A binder for this site faces a problem of mixed chemistry: it has to cover a greasy stretch of strand and helix while living alongside the polar and acidic groups at its rim. The target is a PLD phosphodiesterase domain-containing protein from the FCB group of bacteria, possibly just one domain of it, and the binder is a 67-residue minibinder. Every structure and outcome here comes from computer prediction, not from experiment.

Target sequence: MKISNASFLGVGIKPVFDGEYYPTIIQLIRSADHQCYCSIFIIDHNLKNDADLLVDQILIELANAKWRGVDVKLLIGGSRDNAQIRKTAILAAERAKKLALDYRLASASKNNSNHSKLVIVDNYVLTGSHNWSRGMFGEETQDSVLLENGALAVALTQYFTENWNKSEQHEYDVSL

Starting binder: MKKKFKLSDKREKIFLELLADFLEELPKIADKSGDKDSPAYKAFLEILKSLSEVSEDFKKQYDKYVS

Predicted complex (target, then binder):
């Protein structure tokens, strides 16, 4: 499936504001043919109520893409210095593990947190201020851009892969 | 210029600032490699060219690279 050719200025670039993010990323993941790489600073899967089923649906769609044979990688950010953000990352990693996603936690380094909000699907890039949290469905100002450009997708895949390779694999303890 | 989405002046400013910030970062990636044939530099020029069709500020910036 092709992401809509409707573009903001007729140039393959579309603003994505506020609650527009959720339908945009769902359509993007469902359209994935070859790769779907997500580097997200906050994935807030475990809110105090059941209202945040939409974040879980994004994770389910990643698992569906993996079942279709798409190369799916999820790099979960977080913060070493903020206990709540770190706990949120651990809970997201637990869910990703249950969904059999290929995931890593970028926040293992003492000196750096991964603040990326980057989604690369085939030749599309979605990037900006949105986390995977209630904010992407709310009235707060959040802004992202969706771009269709092959050279950009290659460049940001290289950037993603550098961060992926620095991240913890097989040593992440999601039980705590 | 005809737009597919109507944006408030505030949202348009936010969007253009986001794009400008994004475009500022791509050449830094290319400069670190020292390779002007890199995908990052190619992406920078292609995106800037596209934006130059709809923004005078981006057109001025793009013209510096093609002149």
């Amino acid at each position: 499936m092709k992401i809509s050719n409707a573009s903001f200025l007729g140039v393959g670039i579309k603003p994505v504001f506020d609650g527009e993010y959720y339908p945009t990323i769902i359509q993007l993941i469902r359209s994935a043919d070859h790769q779907c790489y997500c580097s997200i600073f906050i994935i807030d899967h475990n809110l105090k109520n059941d209202a945040d089923l939409l974040v879980d649906q994004i994770l389910i769609e990643l698992a569906n893409a993996k079942w279709r044979g798409v190369d799916v990688k999820l790099l979960i950010g977080g913060s070493r210095d903020n206990a709540q953000i770190r706990k949120t990352a651990i809970l997201a990693a637990e869910r990703a593990k249950k969904l059999a996603l290929d995931y890593r936690l970028a926040s293992a380094s003492k000196n750096n947190s991964n603040h990326s909000k980057l989604v690369i699907v085939d030749n599309y890039v979605l990037t900006g201020s949105h986390n995977w949290s209630r904010g992407m469905f709310g009235e707060e100002t959040q802004d992202s851009v969706l771009l269709e450009n092959g050279a950009l997708a290659v460049a940001l895949t290289q950037y993603f892969t550098e961060n992926w390779n620095k991240s913890e694999q097989h040593e992440y303890d999601v039980s705590l | 210029m005809k737009k597919k989405f109507k944006l408030s002046d505030k949202r348009e400013k936010i969007f253009l600032e986001l794009l400008a910030d994004f475009l500022e970062e791509l050449p830094k990636i290319a400069d670190k490699s020292g390779d002007k044939d890199s995908p990052a530099y190619k992406a920078f020029l292609e995106i800037l060219k596209s934006l130059s069709e709809v923004s005078e500020d981006f057109k001025k910036q793009y013209d510096k690279y093609v002149s």

The binder's first helix lies over the target's strands, from Ile13 and Phe17 across to Val145 and Leu147. Its second helix meets the helical part of the target around Ala151, Leu152 and Ala155. Each variant is built on the current lead and compared with it, beginning with this starting design.

What happens with K4R/A40R, which puts arginines in the opening loop and the second helix? The variant underperforms badly in silico and is dropped. The binder's Lys4 only grazes the target's Asn5 and Ala6, and its Ala40 only grazes the target's Ala155. After the change, no reliable complex is predicted. Arginine may be too large for the space at position 40, but neither mutation is tested alone.

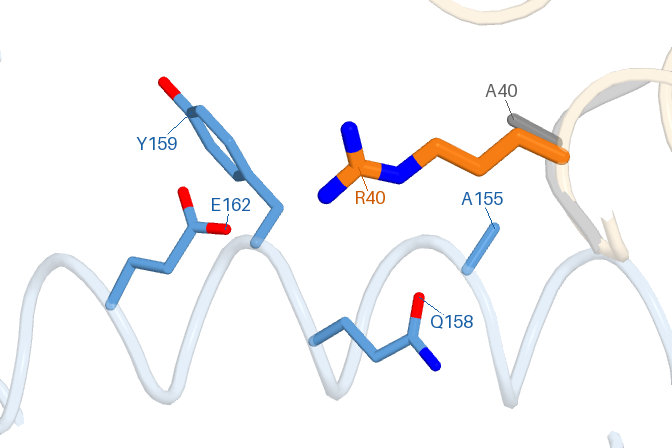
A40R near the target's Ala155, Gln158, Tyr159 and Glu162, with the variant overlaid on the earlier pose, the old side chain gray, the new one orange and target residues blue. Throughout, dashed lines are the polar contacts of just the one model drawn; only those that persist from model to model count as bonds in the text.

How does L18W/E46A fare, enlarging one side chain and trimming another? It is predicted to weaken binding severely. In the lead, the binder's Leu18 rests on the target's Asp143, Ser144 and Val145, while its Glu46 hydrogen-bonds to the target's Asn149. Tryptophan may crowd that strand, and alanine cannot make the bond. Either could explain why the variant finds no convincing placement.

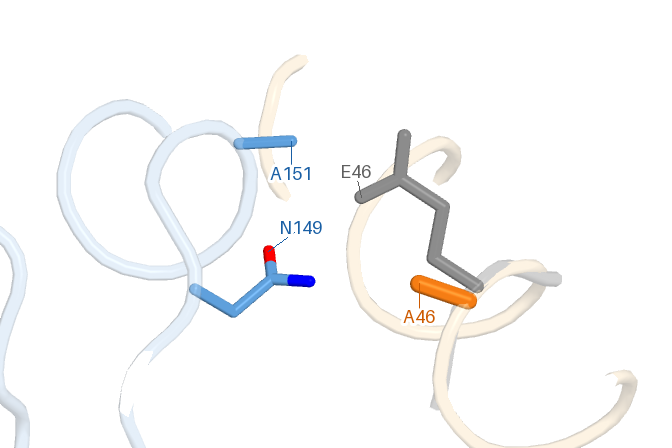
E46A beside the target's Asn149 and Ala151, with the variant overlaid on the earlier pose.

Can the binder trade away two positive charges, as in R11I/K42E? The pair is predicted to be very harmful, leaving the binding mode uncertain. The binder's Arg11 lies against the target's Phe17 and forms a salt bridge with Asp18, and its Lys42 leans on the target's Ala151. Isoleucine has neither the reach nor the charge of arginine, while glutamate reverses the charge at 42. Their shares of the damage cannot be separated.

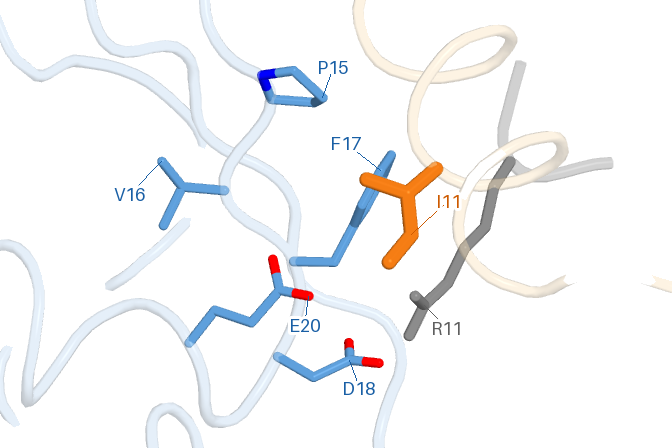
R11I near the target's Pro15, Phe17, Asp18 and Glu20, with the variant overlaid on the earlier pose.

What about R11Y/L26H/L51K, spread over both helices? This variant also falls far below the lead in silico, with no dependable docking. Besides removing the binder's Arg11, it replaces Leu26, which covers the target's Leu152, and Leu51, which covers the target's Ile13. Burying polar groups against hydrocarbon is usually costly, so histidine and lysine are plausible culprits, though the tyrosine may contribute.

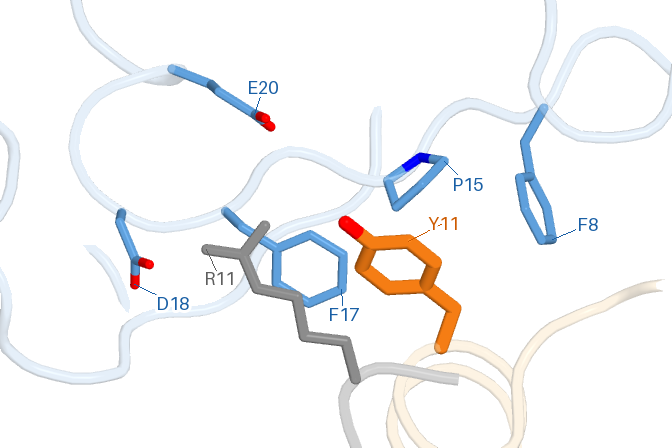
R11Y near the target's Phe8, Pro15, Phe17 and Asp18, with the variant overlaid on the earlier pose.

Does K3L/L19W, which adds hydrophobic surface, change the picture? Predicted binding weakens sharply, and the starting design remains the lead. The binder's Lys3 merely brushes the target's Leu9, whereas its Leu19 sits against the target's Ile13. The variant has no trustworthy fit, perhaps because a rigid indole ring is too bulky at 19.

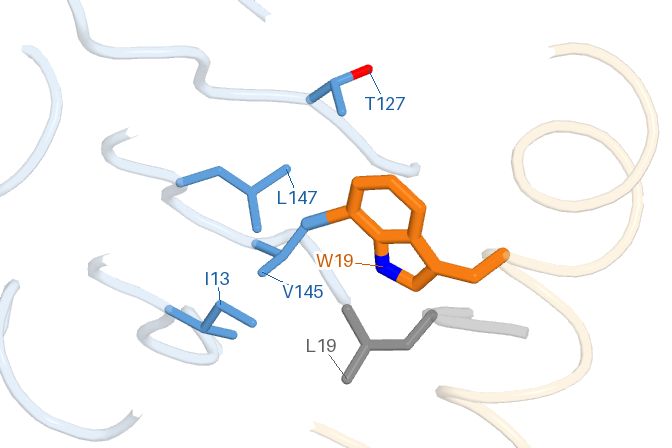
L19W among the target's Ile13, Thr127, Val145 and Leu147.

What follows from K4D/R11K, one charge reversed and another kept? The pair is predicted to be harmless, but brings no gain and is not kept. The binder's Asp4 settles against the target's Ala6. Its Lys11 still lies on the target's Phe17, although the salt bridge to Asp18 is gone. That bridge therefore looks dispensable, and a long, flexible, positive side chain may be enough at 11.

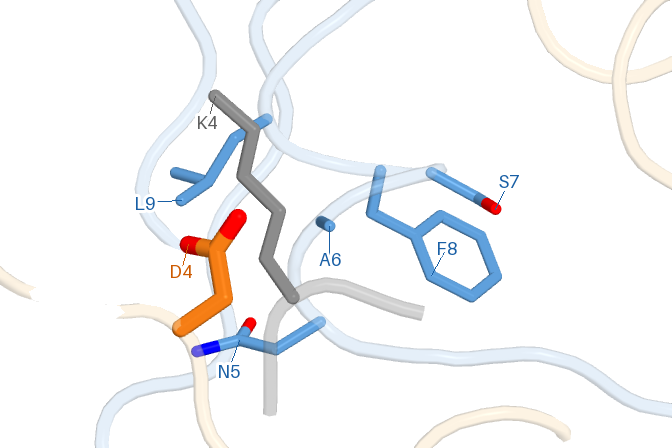
K4D beside the target's Asn5, Ala6, Ser7, Phe8 and Leu9.

Do two conservative swaps, I29L/E46Q, make a difference? They outperform the starting design in silico, and this variant becomes the current lead. The binder's Ile29 had no lasting contact, but Leu29 reaches the target's Tyr159, probably because it branches farther from the backbone. The binder's Gln46 keeps the hydrogen bond to the target's Asn149, so that bond needs no charge. Meanwhile, the binder's Leu19 loses touch with the target's Ile13. The new aromatic contact is a likely benefit, but the credit belongs to the pair.

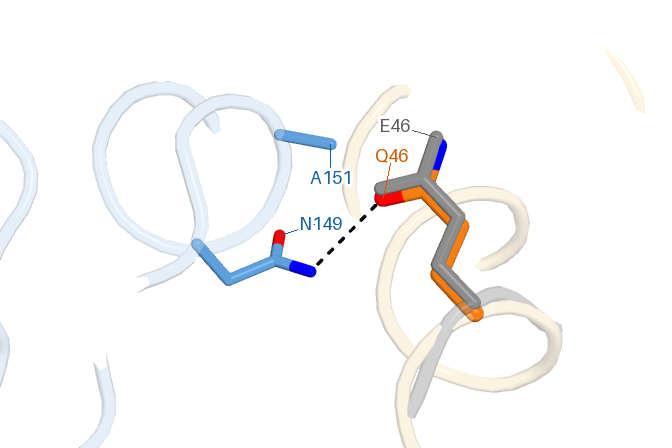
E46Q beside the target's Asn149 and Ala151.

What does K2L/R11K/I14R do to the front end of the binder? It is predicted to strengthen binding, and all three mutations are carried forward. The binder's Ile14 touched the target's Phe17 and Asp143. Arg14 keeps those contacts, reaches Thr141, and forms salt bridges with Asp18 and Asp143. Its hydrocarbon stem suits the ring and its charged tip suits the acids.

The binder's Lys11 stays on the target's Phe17 while giving up its own salt bridge, and position 2 remains off the interface. Elsewhere, the binder's Phe5, Phe15 and Glu53 gain contacts with the target's Pro15, Phe17 and Leu9, respectively. Arg14 is the most plausible source of the gain, though it is not isolated.

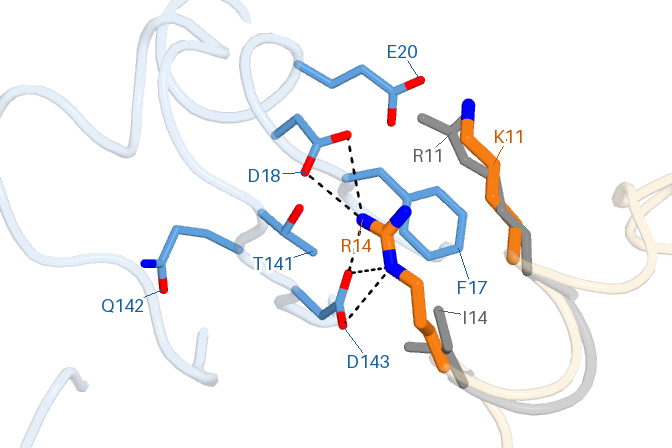
I14R and R11K near the target's Phe17, Asp18, Thr141 and Asp143.

How does the new lead respond to K11W/L18N? The variant underperforms by a wide margin in silico, and its position on the target becomes unclear. Tryptophan replaces the binder's flexible Lys11 over the target's Phe17, and asparagine puts a polar amide where the binder's Leu18 covered the target's Asp143 to Val145. An aromatic neighbor does not guarantee room for another ring, although either mutation could be responsible.

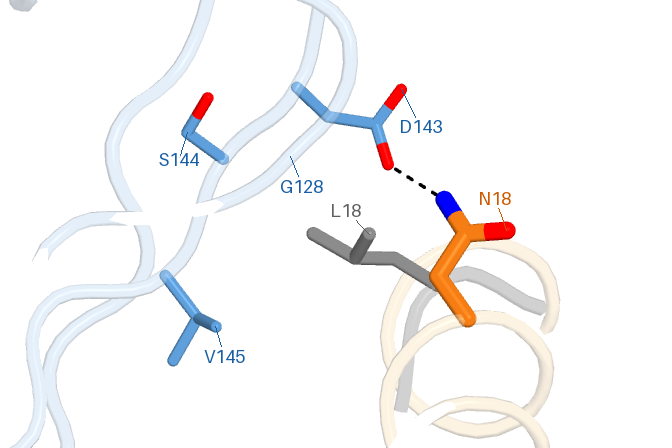
L18N beside the target's Gly128, Asp143, Ser144 and Val145.

What if two alanines in the second helix grow, through A40M/A43I? The combination is predicted to be very harmful and is discarded. The binder's Ala43 nestles against the target's Ala151 and Leu152, with its Ala40 just within reach of the target's Ala155. Small side chains let helices approach closely. Larger ones may prop them apart, which would explain the lack of a credible complex.

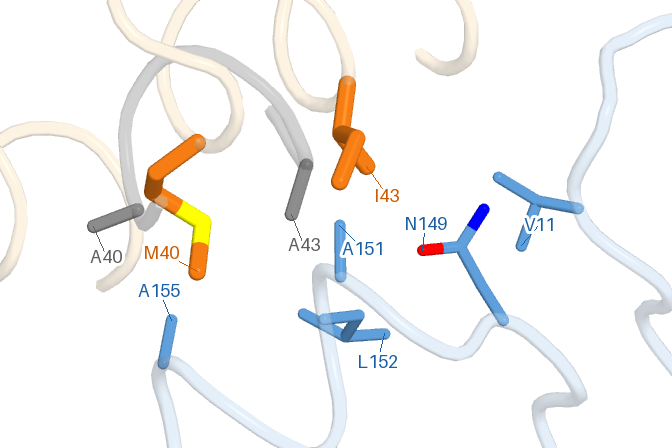
A43I and A40M near the target's Val11, Ala151, Leu152 and Ala155.

And M1S/L19M, which removes one methionine and introduces another? This pair is predicted to be helpful and becomes the current lead. Position 1 makes no lasting contact either way. The binder's Leu19 had only skimmed the target's Val145, whereas Met19 rests properly against it. The binder also shifts, so that its Phe15 leaves the target's Val145 and its Glu53 leaves the target's Leu9. An unbranched, pliable methionine may fit where tryptophan could not, but the shift complicates that reading.

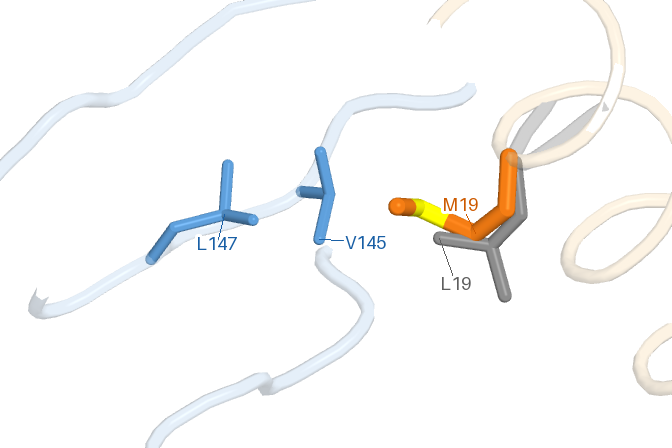
L19M beside the target's Val145 and Leu147.

Where does E17N/L18T/D37N leave the design? It performs about level with the lead in silico and is not adopted. Binder positions 17 and 37 stay clear of the target. The binder's Thr18 retains only a light touch on the target's Asp143, giving up leucine's coverage of Ser144 and Val145. Full coverage there seems unnecessary in this lead.

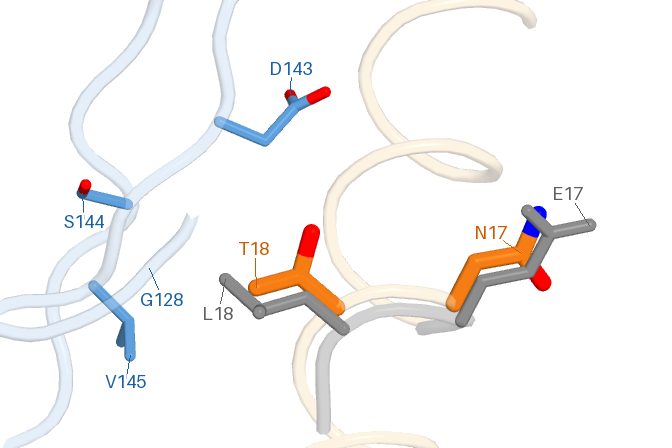
L18T and E17N near the target's Gly128, Asp143, Ser144 and Val145.

Is leucine a fair substitute in F15L/E25L? The variant is predicted to weaken binding and is set aside. The binder's Phe15 spans the target's Leu9, Ile13, Pro15 and Phe17, while Leu15 reaches only Pro15. Binder position 25 makes no steady contact before or after. The binder's Met19 and Phe22 pick up the target's Leu147 and Leu156, respectively, but apparently cannot make up for the missing ring.

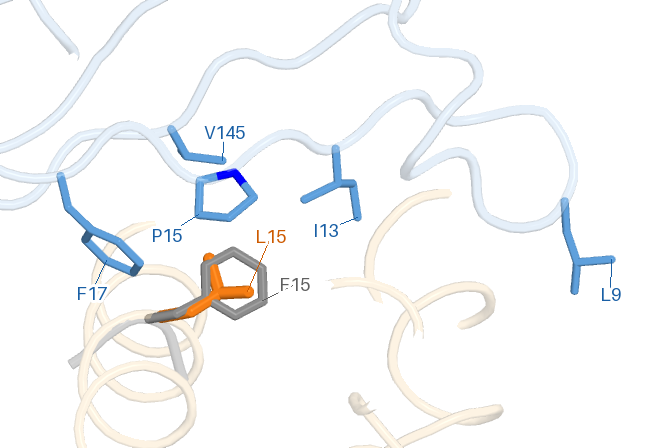
F15L among the target's Leu9, Ile13, Pro15, Phe17 and Val145.

What comes of L18Y/A43I, with a larger residue on each helix? It underperforms heavily in silico and yields no reliable arrangement. The binder's Leu18 lay against the target's Asp143 to Val145, and its Ala43 against the target's Ala151 and Leu152. Both a large ring at 18 and isoleucine at 43 have now appeared in separate poor variants, which suggests crowding without showing which matters more.

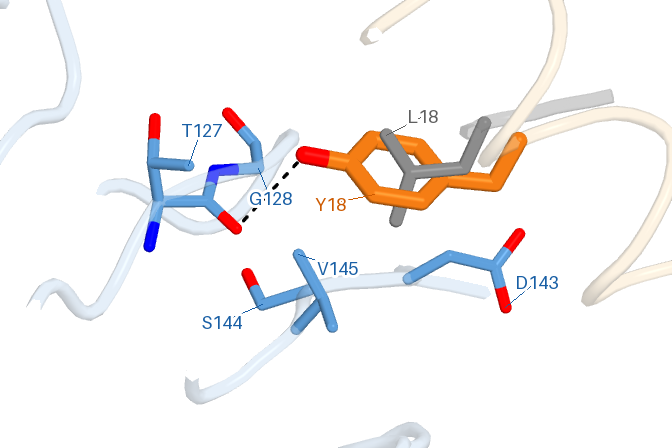
L18Y beside the target's Thr127, Gly128, Asp143, Ser144 and Val145.

How does L18T/K49A compare? Predicted binding is essentially unchanged, so the lead stands. The binder's Thr18 again just brushes the target's Asp143, and its Ala49 comes faintly into contact with the target's Phe8. As the binder shifts, its Phe22 gains the target's Leu156 and its Ser50 loses the target's Val11. These changes may roughly cancel.

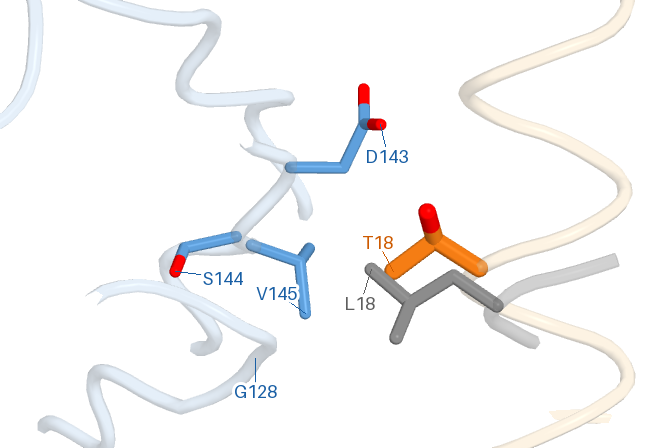
L18T next to the target's Gly128, Asp143, Ser144 and Val145.

What is the effect of K6N/L18T/K42Q? It is predicted to be harmless, with no advantage to carry forward. The binder's Asn6 stays off the target, while Thr18 and Gln42 only skim the target's Asp143 and Ala151. The binder's Lys4 and Phe5 find the target's Phe8 and Ala6. Its Ser50 exchanges the target's Val11 for a hydrogen bond to the Phe8 backbone, and its Phe15 loses the target's Phe17. A positive charge at 42 thus seems optional.

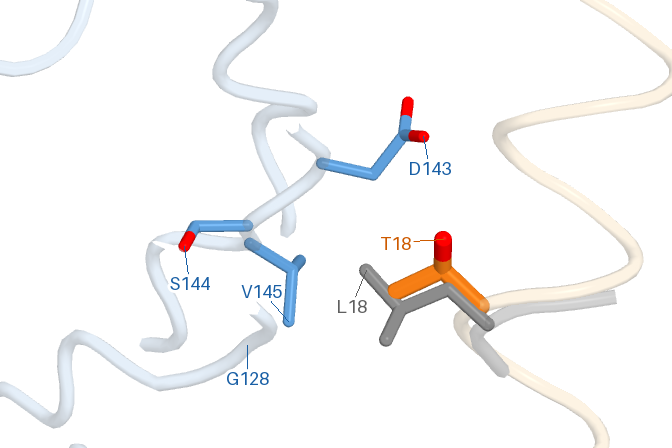
L18T shown with the target's Gly128, Asp143, Ser144 and Val145.

What does the binder make of F15A/L51R? Binding is predicted to weaken drastically, and no well-defined complex emerges. Alanine strips away the ring with which the binder's Phe15 covered the target's Leu9, Ile13, Pro15 and Phe17. Arginine brings a charge to where the binder's Leu51 met that same Ile13. Both changes echo earlier poor variants at these positions, and either could spoil this hydrophobic patch.

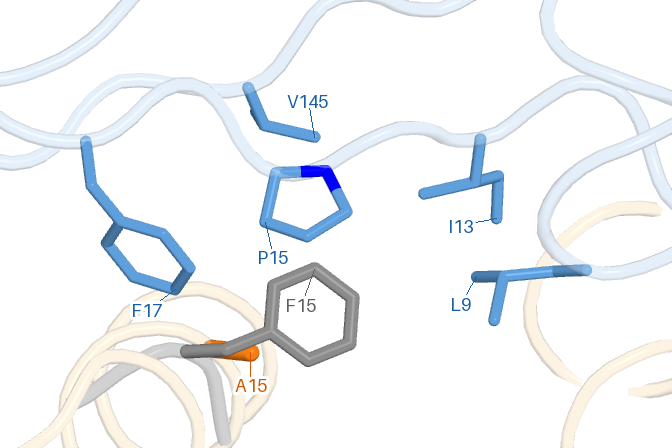
F15A among the target's Leu9, Ile13, Pro15, Phe17 and Val145, with the variant overlaid on the earlier pose.

The best design overall carries M1S/K2L/R11K/I14R/L19M/I29L/E46Q. It far outperforms the start in silico, and its interface is predicted with confidence.

Final binder: SLKKFKLSDKKEKRFLELMADFLEELPKLADKSGDKDSPAYKAFLQILKSLSEVSEDFKKQYDKYVS

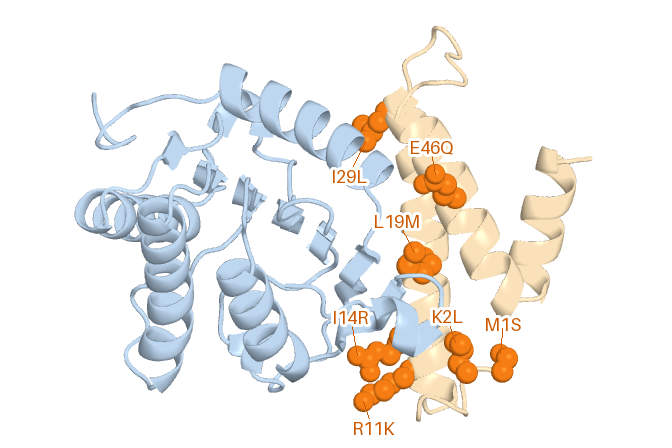
The whole final complex, with the target pale blue, the binder pale orange and the side chains that differ from the start as orange spheres.

For this target, the predictions favor a hydrophobic center with well-placed polar groups at its edge. Binder position 15 suits phenylalanine, spanning the target's Leu9, Ile13, Pro15 and Phe17. Position 14 suits arginine, which in the final model pairs with the target's Asp18 and Asp143 and hydrogen-bonds to the Gln142 backbone. Lysine or arginine serves at 11. The favored design also sets Met19 on the target's Val145, Leu29 on the target's Tyr159, and Gln46 in a hydrogen bond with the target's Asn149.

The binder's Phe22, Leu26, Ile47 and Leu51 complete the nonpolar face over the target's Leu152, Leu147 and Ile13, although 22 and 47 are never varied. Alanine appears to suit 40 and 43, and position 18 accepts leucine or threonine.

The predictions argue against shrinking the binder's Phe15, putting large rings at 11, 18 or 19, adding bulk at 40 or 43, and placing polar or charged groups at 26 or 51. Isoleucine at 11, asparagine at 18, glutamate at 42 and alanine at 46 are also suspect. Each of these warnings comes from mutations made in combination, so it is an inference about the individual position.